Editing an antibody Fv against a bacterial Rieske domain-containing protein

The target was a bacterial Rieske domain-containing protein: MFNYRRLEEDQVDYVTVASIDELVDGERLIFEIDELPVALFFLGGQYYAIADLCSHDDGPVAEGELEGLEIACPRHGARFNLETGEAQTLPAVVDIPAYPVRVVGDEIQIGLPLEEG

The starting Fv, numbered sequentially along its heavy (H:) and light (L:) chains, was: VH: EVQLVQSGAEVKKPGASVKVSCKASGYTFTDRFMHWVRQAPGQGLEWIGGIFPFTGGTKYRQKFQGRVTMTADTSTSTVYMELSSLRSEDTAVYYCARDSRPPRRPYTAYALDVWGQGTLVTVSS VL: DVQVTQSPSSLSASVGDRVTITCRSSQSLLGVLGYNALSWYLHKPGKAPQLLIYEASNRASGVPDRFSGSGSGTDFTLTISSLQPEDFATYYCMQSLGRRFTFGQGTKVEIK

Folding the sequences together gives this model.
């Protein structure tokens, strides 16, 4: 399962990544959290976060073109849904992680799954 | 060698508009917010606004809202700033400047790391 | 709006002097990620501004060691440890909270 928006509150650790005042609609921020490549998108007044990892070739995906809520891998055109991480087109057949995003005060926070032993 | 090269000086009458260009090279143009800053004679630096070239999303200082329009052309790696309804107090040197962004970490302490050479806009009757 | 105020507005100093310029903010510039959203710039007549210091204390690439920044929250300082003839310029601090920028009024440094 890569749609971590379905996880319960005690299964997710929220990390602050930006302030709400910084982003314009359509903007994306690409960074790492403890070596995990992540991209945050602000689209239509909503926040979305995915792993910056195309499941087809393991390269970055977040610099690709957006069409609605789909991001296209810039190398081979595999498309992923930003809300769920689901692979939408060949050549990708494996979903990528999608993370819950919340706003607390001025803070934009991304929920990362806690490892369960 | 990151460079921002701006269009040449302009002389305008009150009420006219001016459009200044800023051509970027040496980095991925769509990766960085681009800002405009001006300096009127005898005054300090004043931020006008900025644009995210990938989507064309903009952020303007309230004082300029309604008079300024920023656009980007990704095919030529060029941003434009158009200021309308010019007044004599709009006489200034206008700079484009690139938003800083450290690679690979969350970041909120932006600076302006590369600047264009400046464009003098003179508004006189 | 976040206001930043520099002090002094101008100063005269000799080559080799230690120079300090202060920047005071109307609110804390310590952002949500723990970085101070404060940078320093050098501006010479006829040239573009040049970034000197970012995140309050980090020297930009190519900037000589004699330039240093310090402070946190509301009070910040730019120090030039040994003033050189090429350091004649106007210096600006800039706050960047919310990616909405405000510059200080500037400090003109003149060589005696």
């Amino acid at each position: 399962m890569f749609n971590y928006r379905r996880l319960e509150e005690d299964q997710v650790d929220y990390v602050t990544v930006a302030s709400i005042d910084e982003l314009v609609d359509g903007e994306r921020l690409i960074f790492e959290i403890d070596e995990l490549p992540v991209a945050l998108f602000f689209l239509g007044g909503q926040y979305y976060a995915i792993a910056d990892l195309c499941s087809h070739d393991d390269g970055p995906v977040a610099e690709g073109e957006l069409e609605g809520l789909e991001i296209a891998c810039p190398r081979h055109g595999a498309r992923f849904n930003l809300e769920t991480g689901e692979a939408q087109t060949l050549p990708a057949v494996v979903d990528i992680p999608a993370y819950p995003v919340r706003v607390v005060g001025d803070e934009i926070q991304i929920g990362l799954p806690l490892e369960e032993g | 060698e990151v460079q921002l090269v701006q269009s040449g000086a302009e002389v305008k009458k009150p009420g006219a508009s001016v459009k200044v260009s800023c051509k970027a090279s040496g980095y991925t143009f769509t990766d960085r917010f681009m800002h405009w800053v001006r300096q009127a004679p005898g005054q300090g630096l004043e931020w006008i606004g900025g644009i995210f070239p990938f989507t064309g999303g903009t952020k303007y200082r309230q004082k300029f809202q309604g008079r300024v329009t920023m656009t980007a052309d990704t095919s030529t790696s060029t941003v434009y700033m158009e200021l309308s309804s010019l007044r004599s107090e709009d006489t200034a040197v206008y700079y484009c400047a690139r938003d800083s962004r450290p690679p690979r970490r969350p970041y909120t302490a932006y600076a302006l790391d590369v600047w264009g050479q400046g464009t003098l806009v003179t508004v006189s009757s | 709006d976040v206001q930043v105020t520099q002090s002094p507005s101008s100063l005269s100093a000799s080559v080799g002097d230690r120079v300090t310029i202060t920047c005071r903010s109307s609110q804390s510039l310590l952002g949500v990620l723990g970085y101070n959203a404060l940078s320093w710039y050098l501006h010479k007549p006829g040239k573009a501004p040049q970034l000197l210091i970012y995140e309050a204390s980090n020297r930009a690439s190519g900037v000589p060691d004699r330039f240093s920044g310090s402070g946190s929250g509301t009070d910040f300082t730019l120090t030039i440890s040994s003033l050189q003839p090429e350091d004649f310029a106007t210096y600006y601090c800039m706050q960047s909270l919310g990616r909405r920028f405000t510059f200080g009024q500037g400090t003109k440094v003149e060589i005696k």

Binding was never measured, and every structure and outcome described here is a computed prediction.

The first variant combined F to R at position H:33, T to W at H:58 and G to R at L:98. Predicted affinity fell sharply. H:F33 had rested against target V24, while H:T58 only grazed that residue and L:G98 grazed target D21 and E22. The variant could not be placed reliably on the target. A charged arginine would plausibly suit the nonpolar valine poorly, but no single edit could be blamed. The starting design remained the baseline.

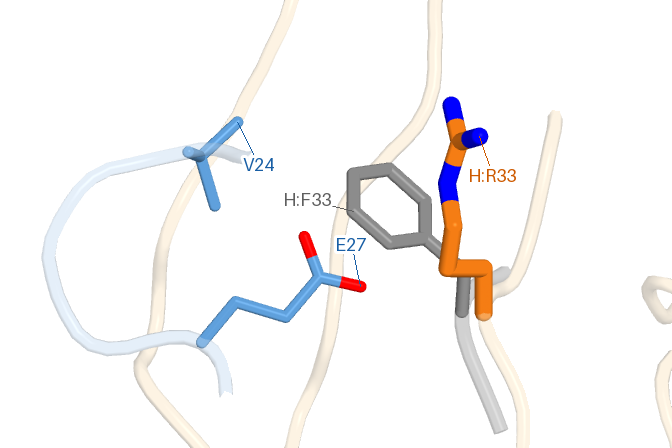
F to R at H:33 near target V24 and E27, with the old side chain gray, the new one orange and target residues blue. The close-ups each come from a single predicted structure, whose polar contacts are dashed; the text follows the consensus of the predictions, so the two can differ.

The next variant carried T to S at position H:55, R to W at H:104 and P to R at H:106. Predicted affinity rose. In a shifted pose, H:S55 hydrogen-bonded to the backbone of target D25, where threonine had leaned on G26. H:104 gave up a salt bridge and a backbone hydrogen bond with target E32 to lie against E63. H:R106 took over the bridge to E32, replacing proline's packing on target V17 and F31.

Elsewhere, H:F54 met target G26, and H:R101 gained a salt bridge to target E27 and a hydrogen bond to the R28 backbone, while H:K59, L:V32 and L:L33 lost some packing. The new pose may have matched arginines to the acidic surface better, though the credit could not be divided. All three edits entered the baseline.

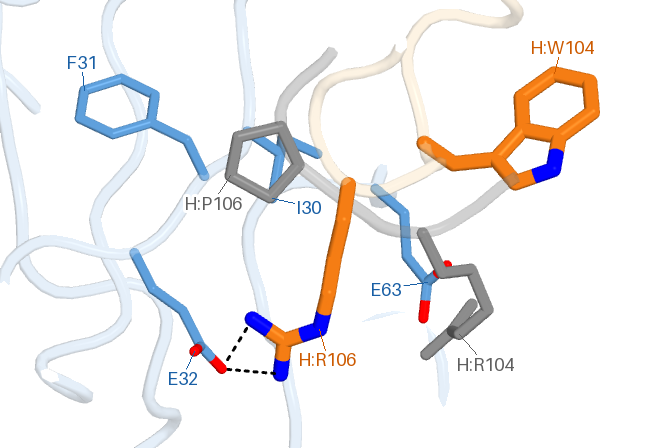
R to W at H:104 and P to R at H:106, with target I30, F31, E32 and E63.

Changing T to N at position H:58, P to V at H:103 and R to K at H:106 was predicted to destabilize the complex greatly. H:T58 had brushed target V24, H:P103 had lain against R28, and H:R106 had paired with E32. No dependable pose emerged. Removing proline may have loosened the CDR-H3 loop, or lysine may have lacked arginine's reach and hydrogen-bonding geometry.

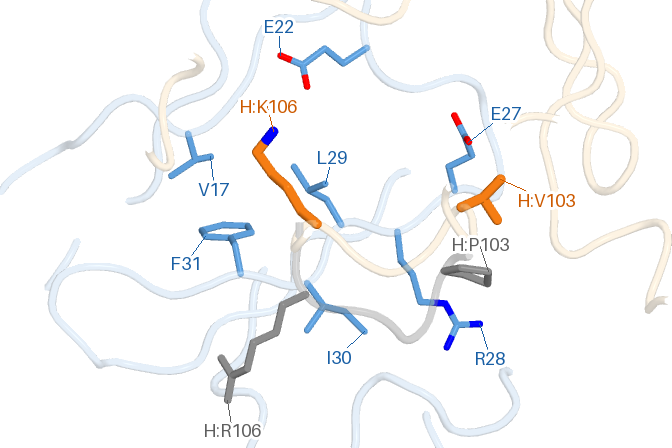
R to K at H:106 and P to V at H:103, with target residues including E27 through F31.

With R to P at position H:106, Y to R at H:107 and R to K at L:100, predicted affinity dropped steeply. The edits affected the H:R106 salt bridge to target E32, the H:Y107 packing on target L29 and the L:R100 salt bridge to target D21. Proline cannot form a salt bridge, but the new arrangement was too uncertain to show which change mattered.

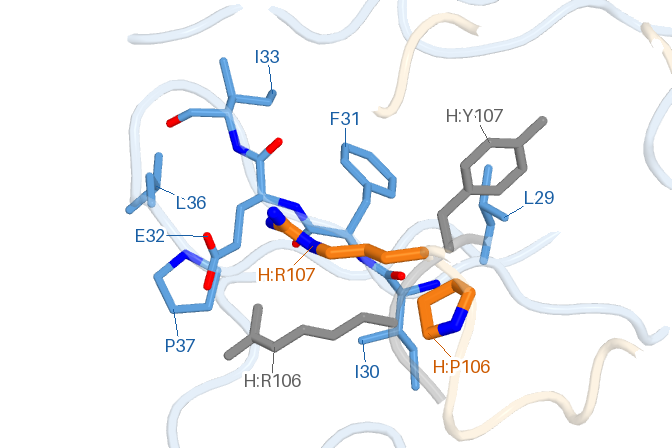
R to P at H:106 and Y to R at H:107, with target L29 through I33, L36 and P37.

Y to R at position H:107 was then tried alone, and predicted affinity fell. Arginine kept the backbone hydrogen bond with target I30 and added a salt bridge to E22, but lost tyrosine's contact with L29. Covering that leucine was apparently worth more than another charge pair, even on an acidic target.

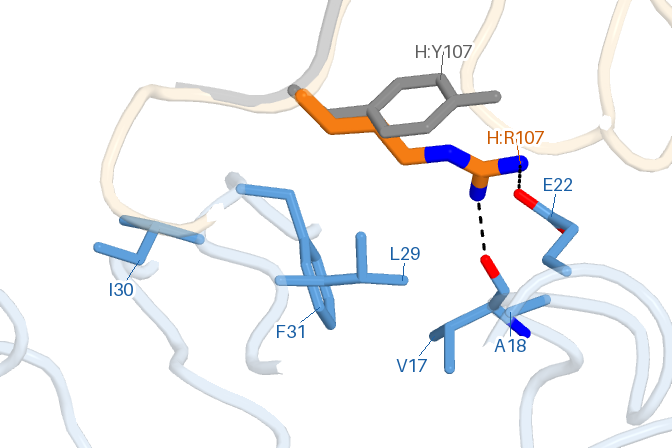
Y to R at H:107, with target V17, A18, E22 and L29 through F31.

Another single edit, Y to H at position H:110, was predicted to destabilize the complex severely. Tyrosine had both pressed against target E22 and hydrogen-bonded to it. Histidine is shorter and may have been unable to do both, although no trustworthy pose was available to check.

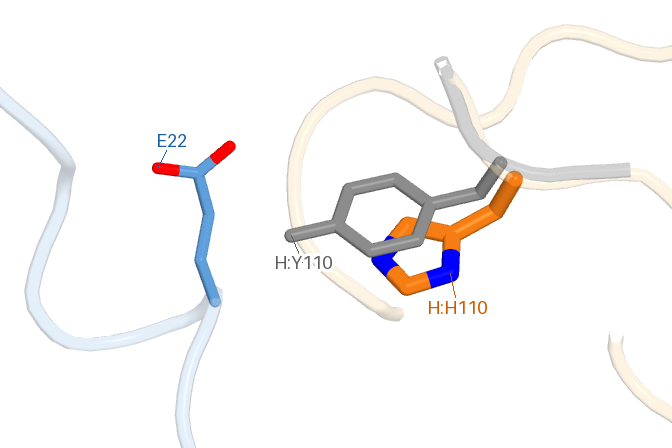
Y to H at H:110, with target E22.

After R to S at position H:101, predicted affinity fell a long way. Arginine had paired with target E27, hydrogen-bonded to the R28 backbone and lain along L29. Small, neutral serine offers neither that charge nor that reach, which probably explains why the Fv no longer had a well-defined position on the target.

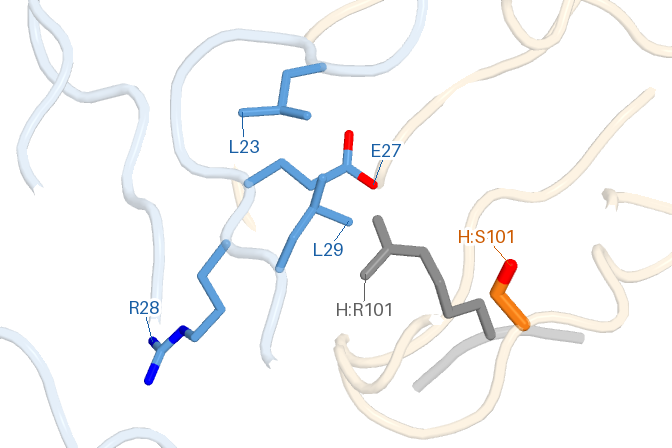
R to S at H:101, with target L23, E27, R28 and L29.

W to R at position H:104 restored the starting residue, and predicted affinity rose sharply. Tryptophan had simply rested on target E63. Arginine kept that contact, hydrogen-bonded to the backbones of E63 and G64, and formed a salt bridge with E65. L:R99 also gained packing against target E22.

A long, positive hydrogen-bond donor seemed to suit this acidic loop well enough to outweigh the like charge of nearby target R28. In the starting design the same arginine had engaged target E32, so its role depended on the surrounding residues and pose. This variant became the baseline, retaining H:S55 and H:R106.

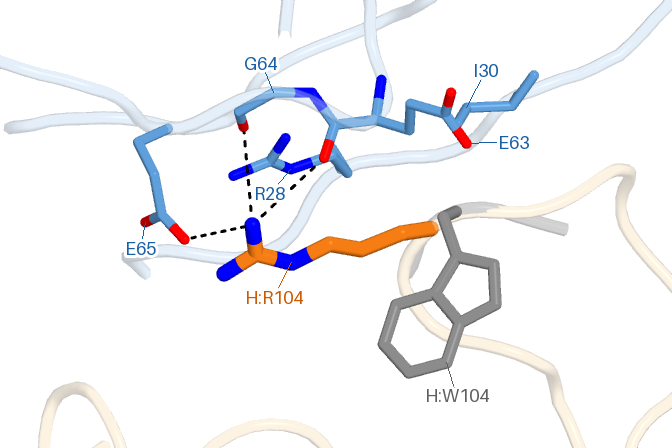
W to R at H:104, with target R28, I30 and E63 through G64 to E65.

A variant with F to M at position H:52, K to N at H:59 and Y to I at H:107 showed a large fall in predicted affinity. H:F52 had spanned target V24, G26 and E27, H:K59 had hydrogen-bonded to the D21 backbone, and H:Y107 had covered L29. Methionine and isoleucine are hydrophobic but lack a ring's broad face. That may have mattered, though the new contacts could not be determined.

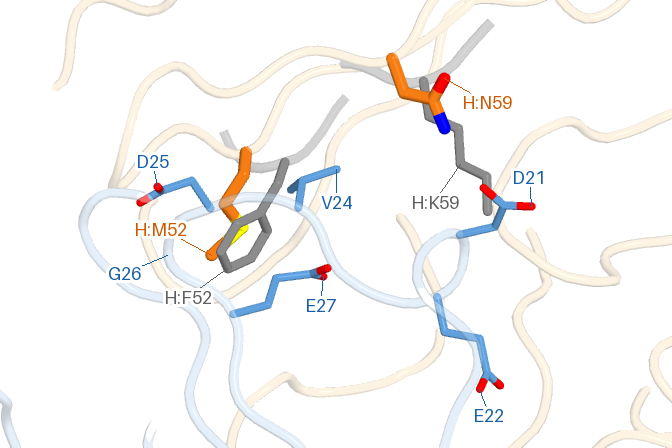
F to M at H:52 and K to N at H:59, with target D21, E22 and V24 through E27.

Pairing R to Y at position H:104 with R to P at H:106 was predicted to destabilize the complex strongly. H:Y104 settled against target R28, I30 and E63 and made a backbone hydrogen bond with I30, while H:P106 touched I30 and F31. The salt bridges to target E65 and E32 disappeared, as did the H:R101 bond to the R28 backbone and the H:Y107 contact with L29. The added packing appeared to be a poor substitute for those interactions.

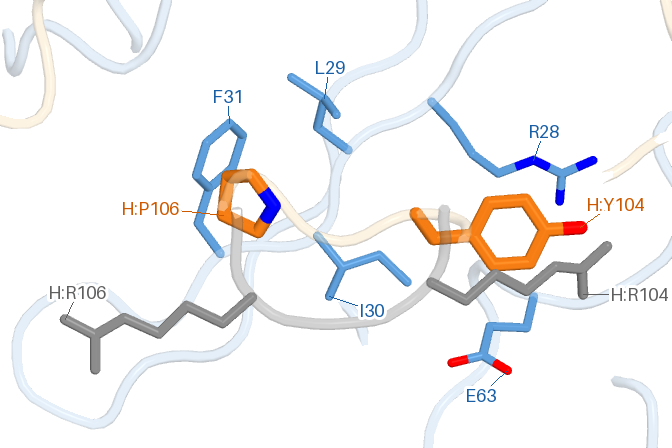
R to Y at H:104 and R to P at H:106, with target R28 through F31 and E63.

Next came R to H at position H:104, Y to R at H:110 and L to W at L:33. Predicted affinity fell heavily. H:H104 retained only the packing on target E63. H:R110 left target E22 for a salt bridge with E27, while H:R101 lost its own bridge to E27 and its bond to the R28 backbone, suggesting that the two arginines competed.

L:W33 kept leucine's contacts with target V17 and F31 and added a hydrogen bond to the V17 backbone, and H:Y107 gained one to target E22. These gains apparently could not make up for the disrupted arginine contacts.

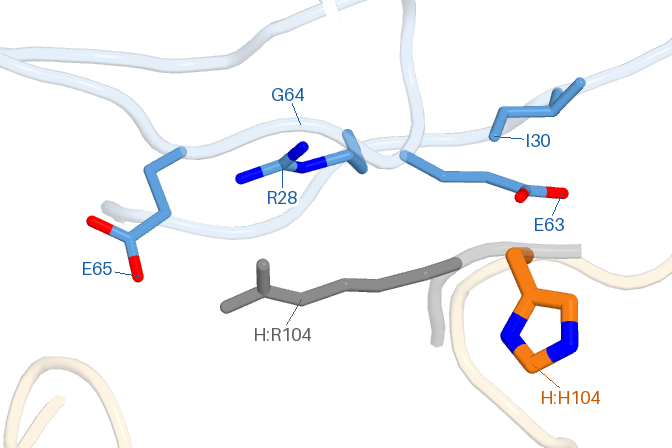
R to H at H:104, with target R28, I30, E63, G64 and E65.

Together, F to H at position H:33 and R to Y at H:104 were predicted to destabilize the complex by a wide margin. One put a more polar ring where phenylalanine had met target V24, and the other removed the charge that had paired with target E65. Either could have hurt, and the pose was too doubtful to tell.

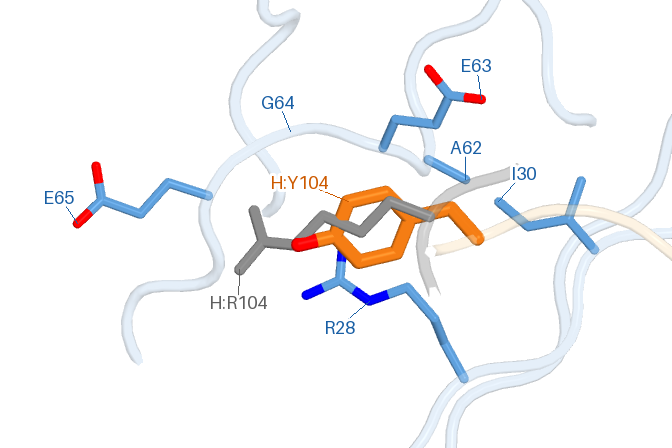
R to Y at H:104, with target R28, I30 and A62 through E65.

With V to P at position L:32 and G to K at L:98, predicted affinity rose. L:P32 lay against target T16 and V17 just as valine had, so its contacts did not explain the gain. L:G98, with no side chain, had only skimmed target D21 and E22, whereas lysine reached S19 and formed a salt bridge with D106. H:R106 also picked up contact with target F31. The new charge pair was a plausible cause, but neither edit was tested alone. Both were carried into the baseline.

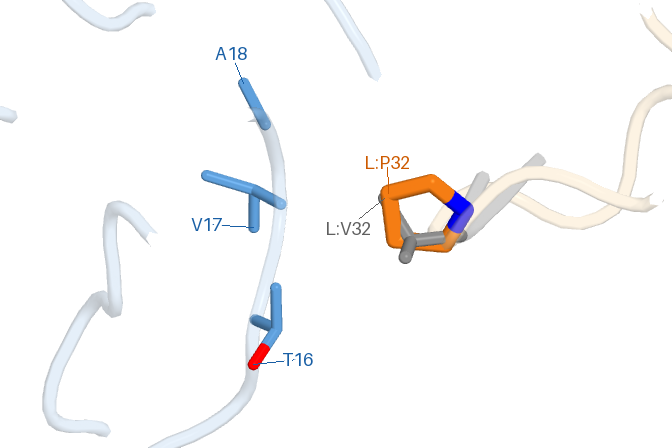
V to P at L:32, with target T16, V17 and A18.

F to Y at position H:33 with R to D at L:99 lowered predicted affinity drastically. L:R99 had paired with target E27 and held E22 through packing and a hydrogen bond to its backbone. Aspartate would probably be repelled by both glutamates, while tyrosine added a hydroxyl to the ring that had met target V24. No credible pose was obtained, and the two effects could not be separated.

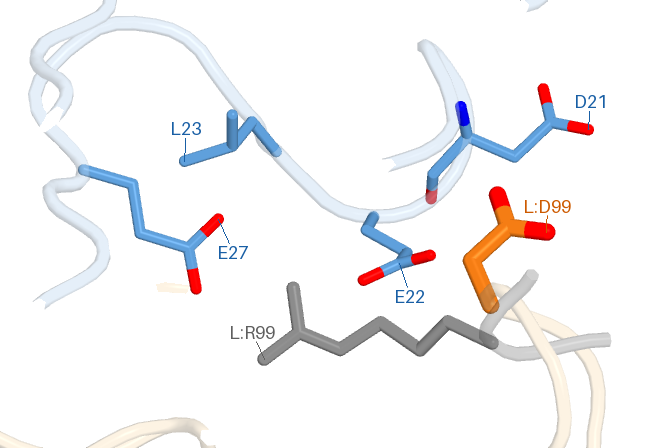
R to D at L:99, with target D21, E22, L23 and E27.

R to K at position H:101 with R to F at H:104 was predicted to destabilize the complex greatly. Phenylalanine's side chain cannot supply the hydrogen bonds and salt bridge that arginine had made with target E63, G64 and E65. Lysine kept its charge but may not have reached target E27 and the R28 backbone together. The variant's placement remained unresolved, and the baseline stood.

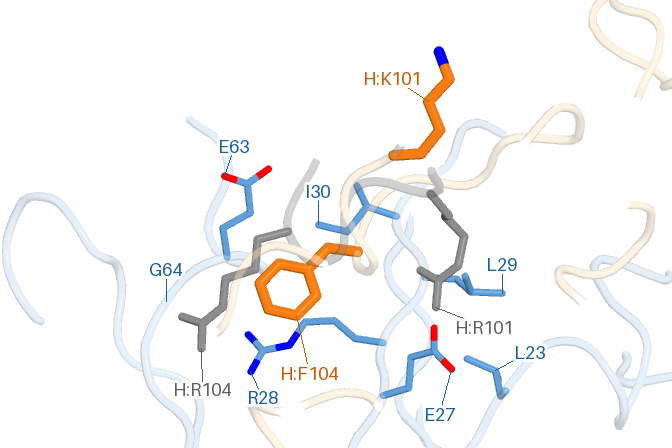
R to F at H:104 and R to K at H:101, with target L23, E27 through I30, E63 and G64.

The best design overall carried T to S at position H:55, P to R at H:106, V to P at L:32 and G to K at L:98, with H:104 back at arginine. Its predicted affinity was far above that of the start, and its interface was modelled with confidence.

Its sequence was: VH: EVQLVQSGAEVKKPGASVKVSCKASGYTFTDRFMHWVRQAPGQGLEWIGGIFPFSGGTKYRQKFQGRVTMTADTSTSTVYMELSSLRSEDTAVYYCARDSRPPRRRYTAYALDVWGQGTLVTVSS VL: DVQVTQSPSSLSASVGDRVTITCRSSQSLLGPLGYNALSWYLHKPGKAPQLLIYEASNRASGVPDRFSGSGSGTDFTLTISSLQPEDFATYYCMQSLKRRFTFGQGTKVEIK

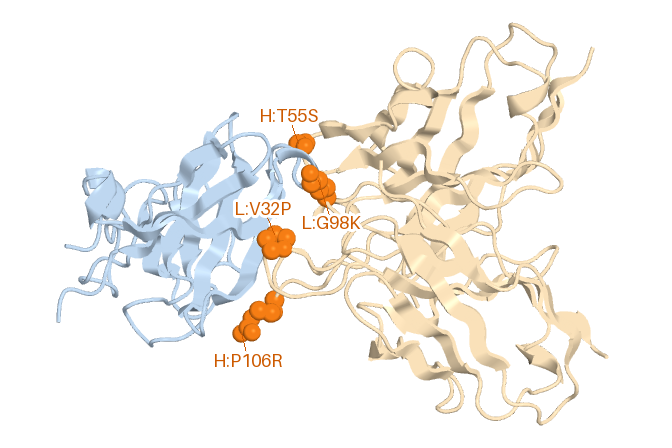
The whole final complex, with the target pale blue, the binder pale orange and side chains that differ from the start as orange spheres.

Against this target, the predictions favored long, positive side chains matched to particular acidic residues. In CDR-H3, H:R101 faced target E27, H:R104 the loop from E63 to E65, and H:R106 E32. Single edits supported the first two. In CDR-L3, L:K98 paired with target D106, L:R99 with E27 and L:R100 with D21, though these positions were only edited in combination.

The predictions also favored tyrosine at H:107, over target L29, and at H:110, against target E22, each supported by a single edit. The rest of the modelled interface used the rings of H:F33, H:F52 and H:F54 along target V24 to E27, a small polar H:S55 at the D25 backbone, and nonpolar L:P32 and L:L33 around target T16, V17 and F31.

The predictions disfavored variants that shortened or neutralized the CDR-H3 arginines once these had their partners, put an acid at L:99, or replaced the contacting aromatic rings. Extra positive charge was not enough in itself: both variants in which an arginine replaced a tyrosine and formed a new salt bridge still lost predicted affinity.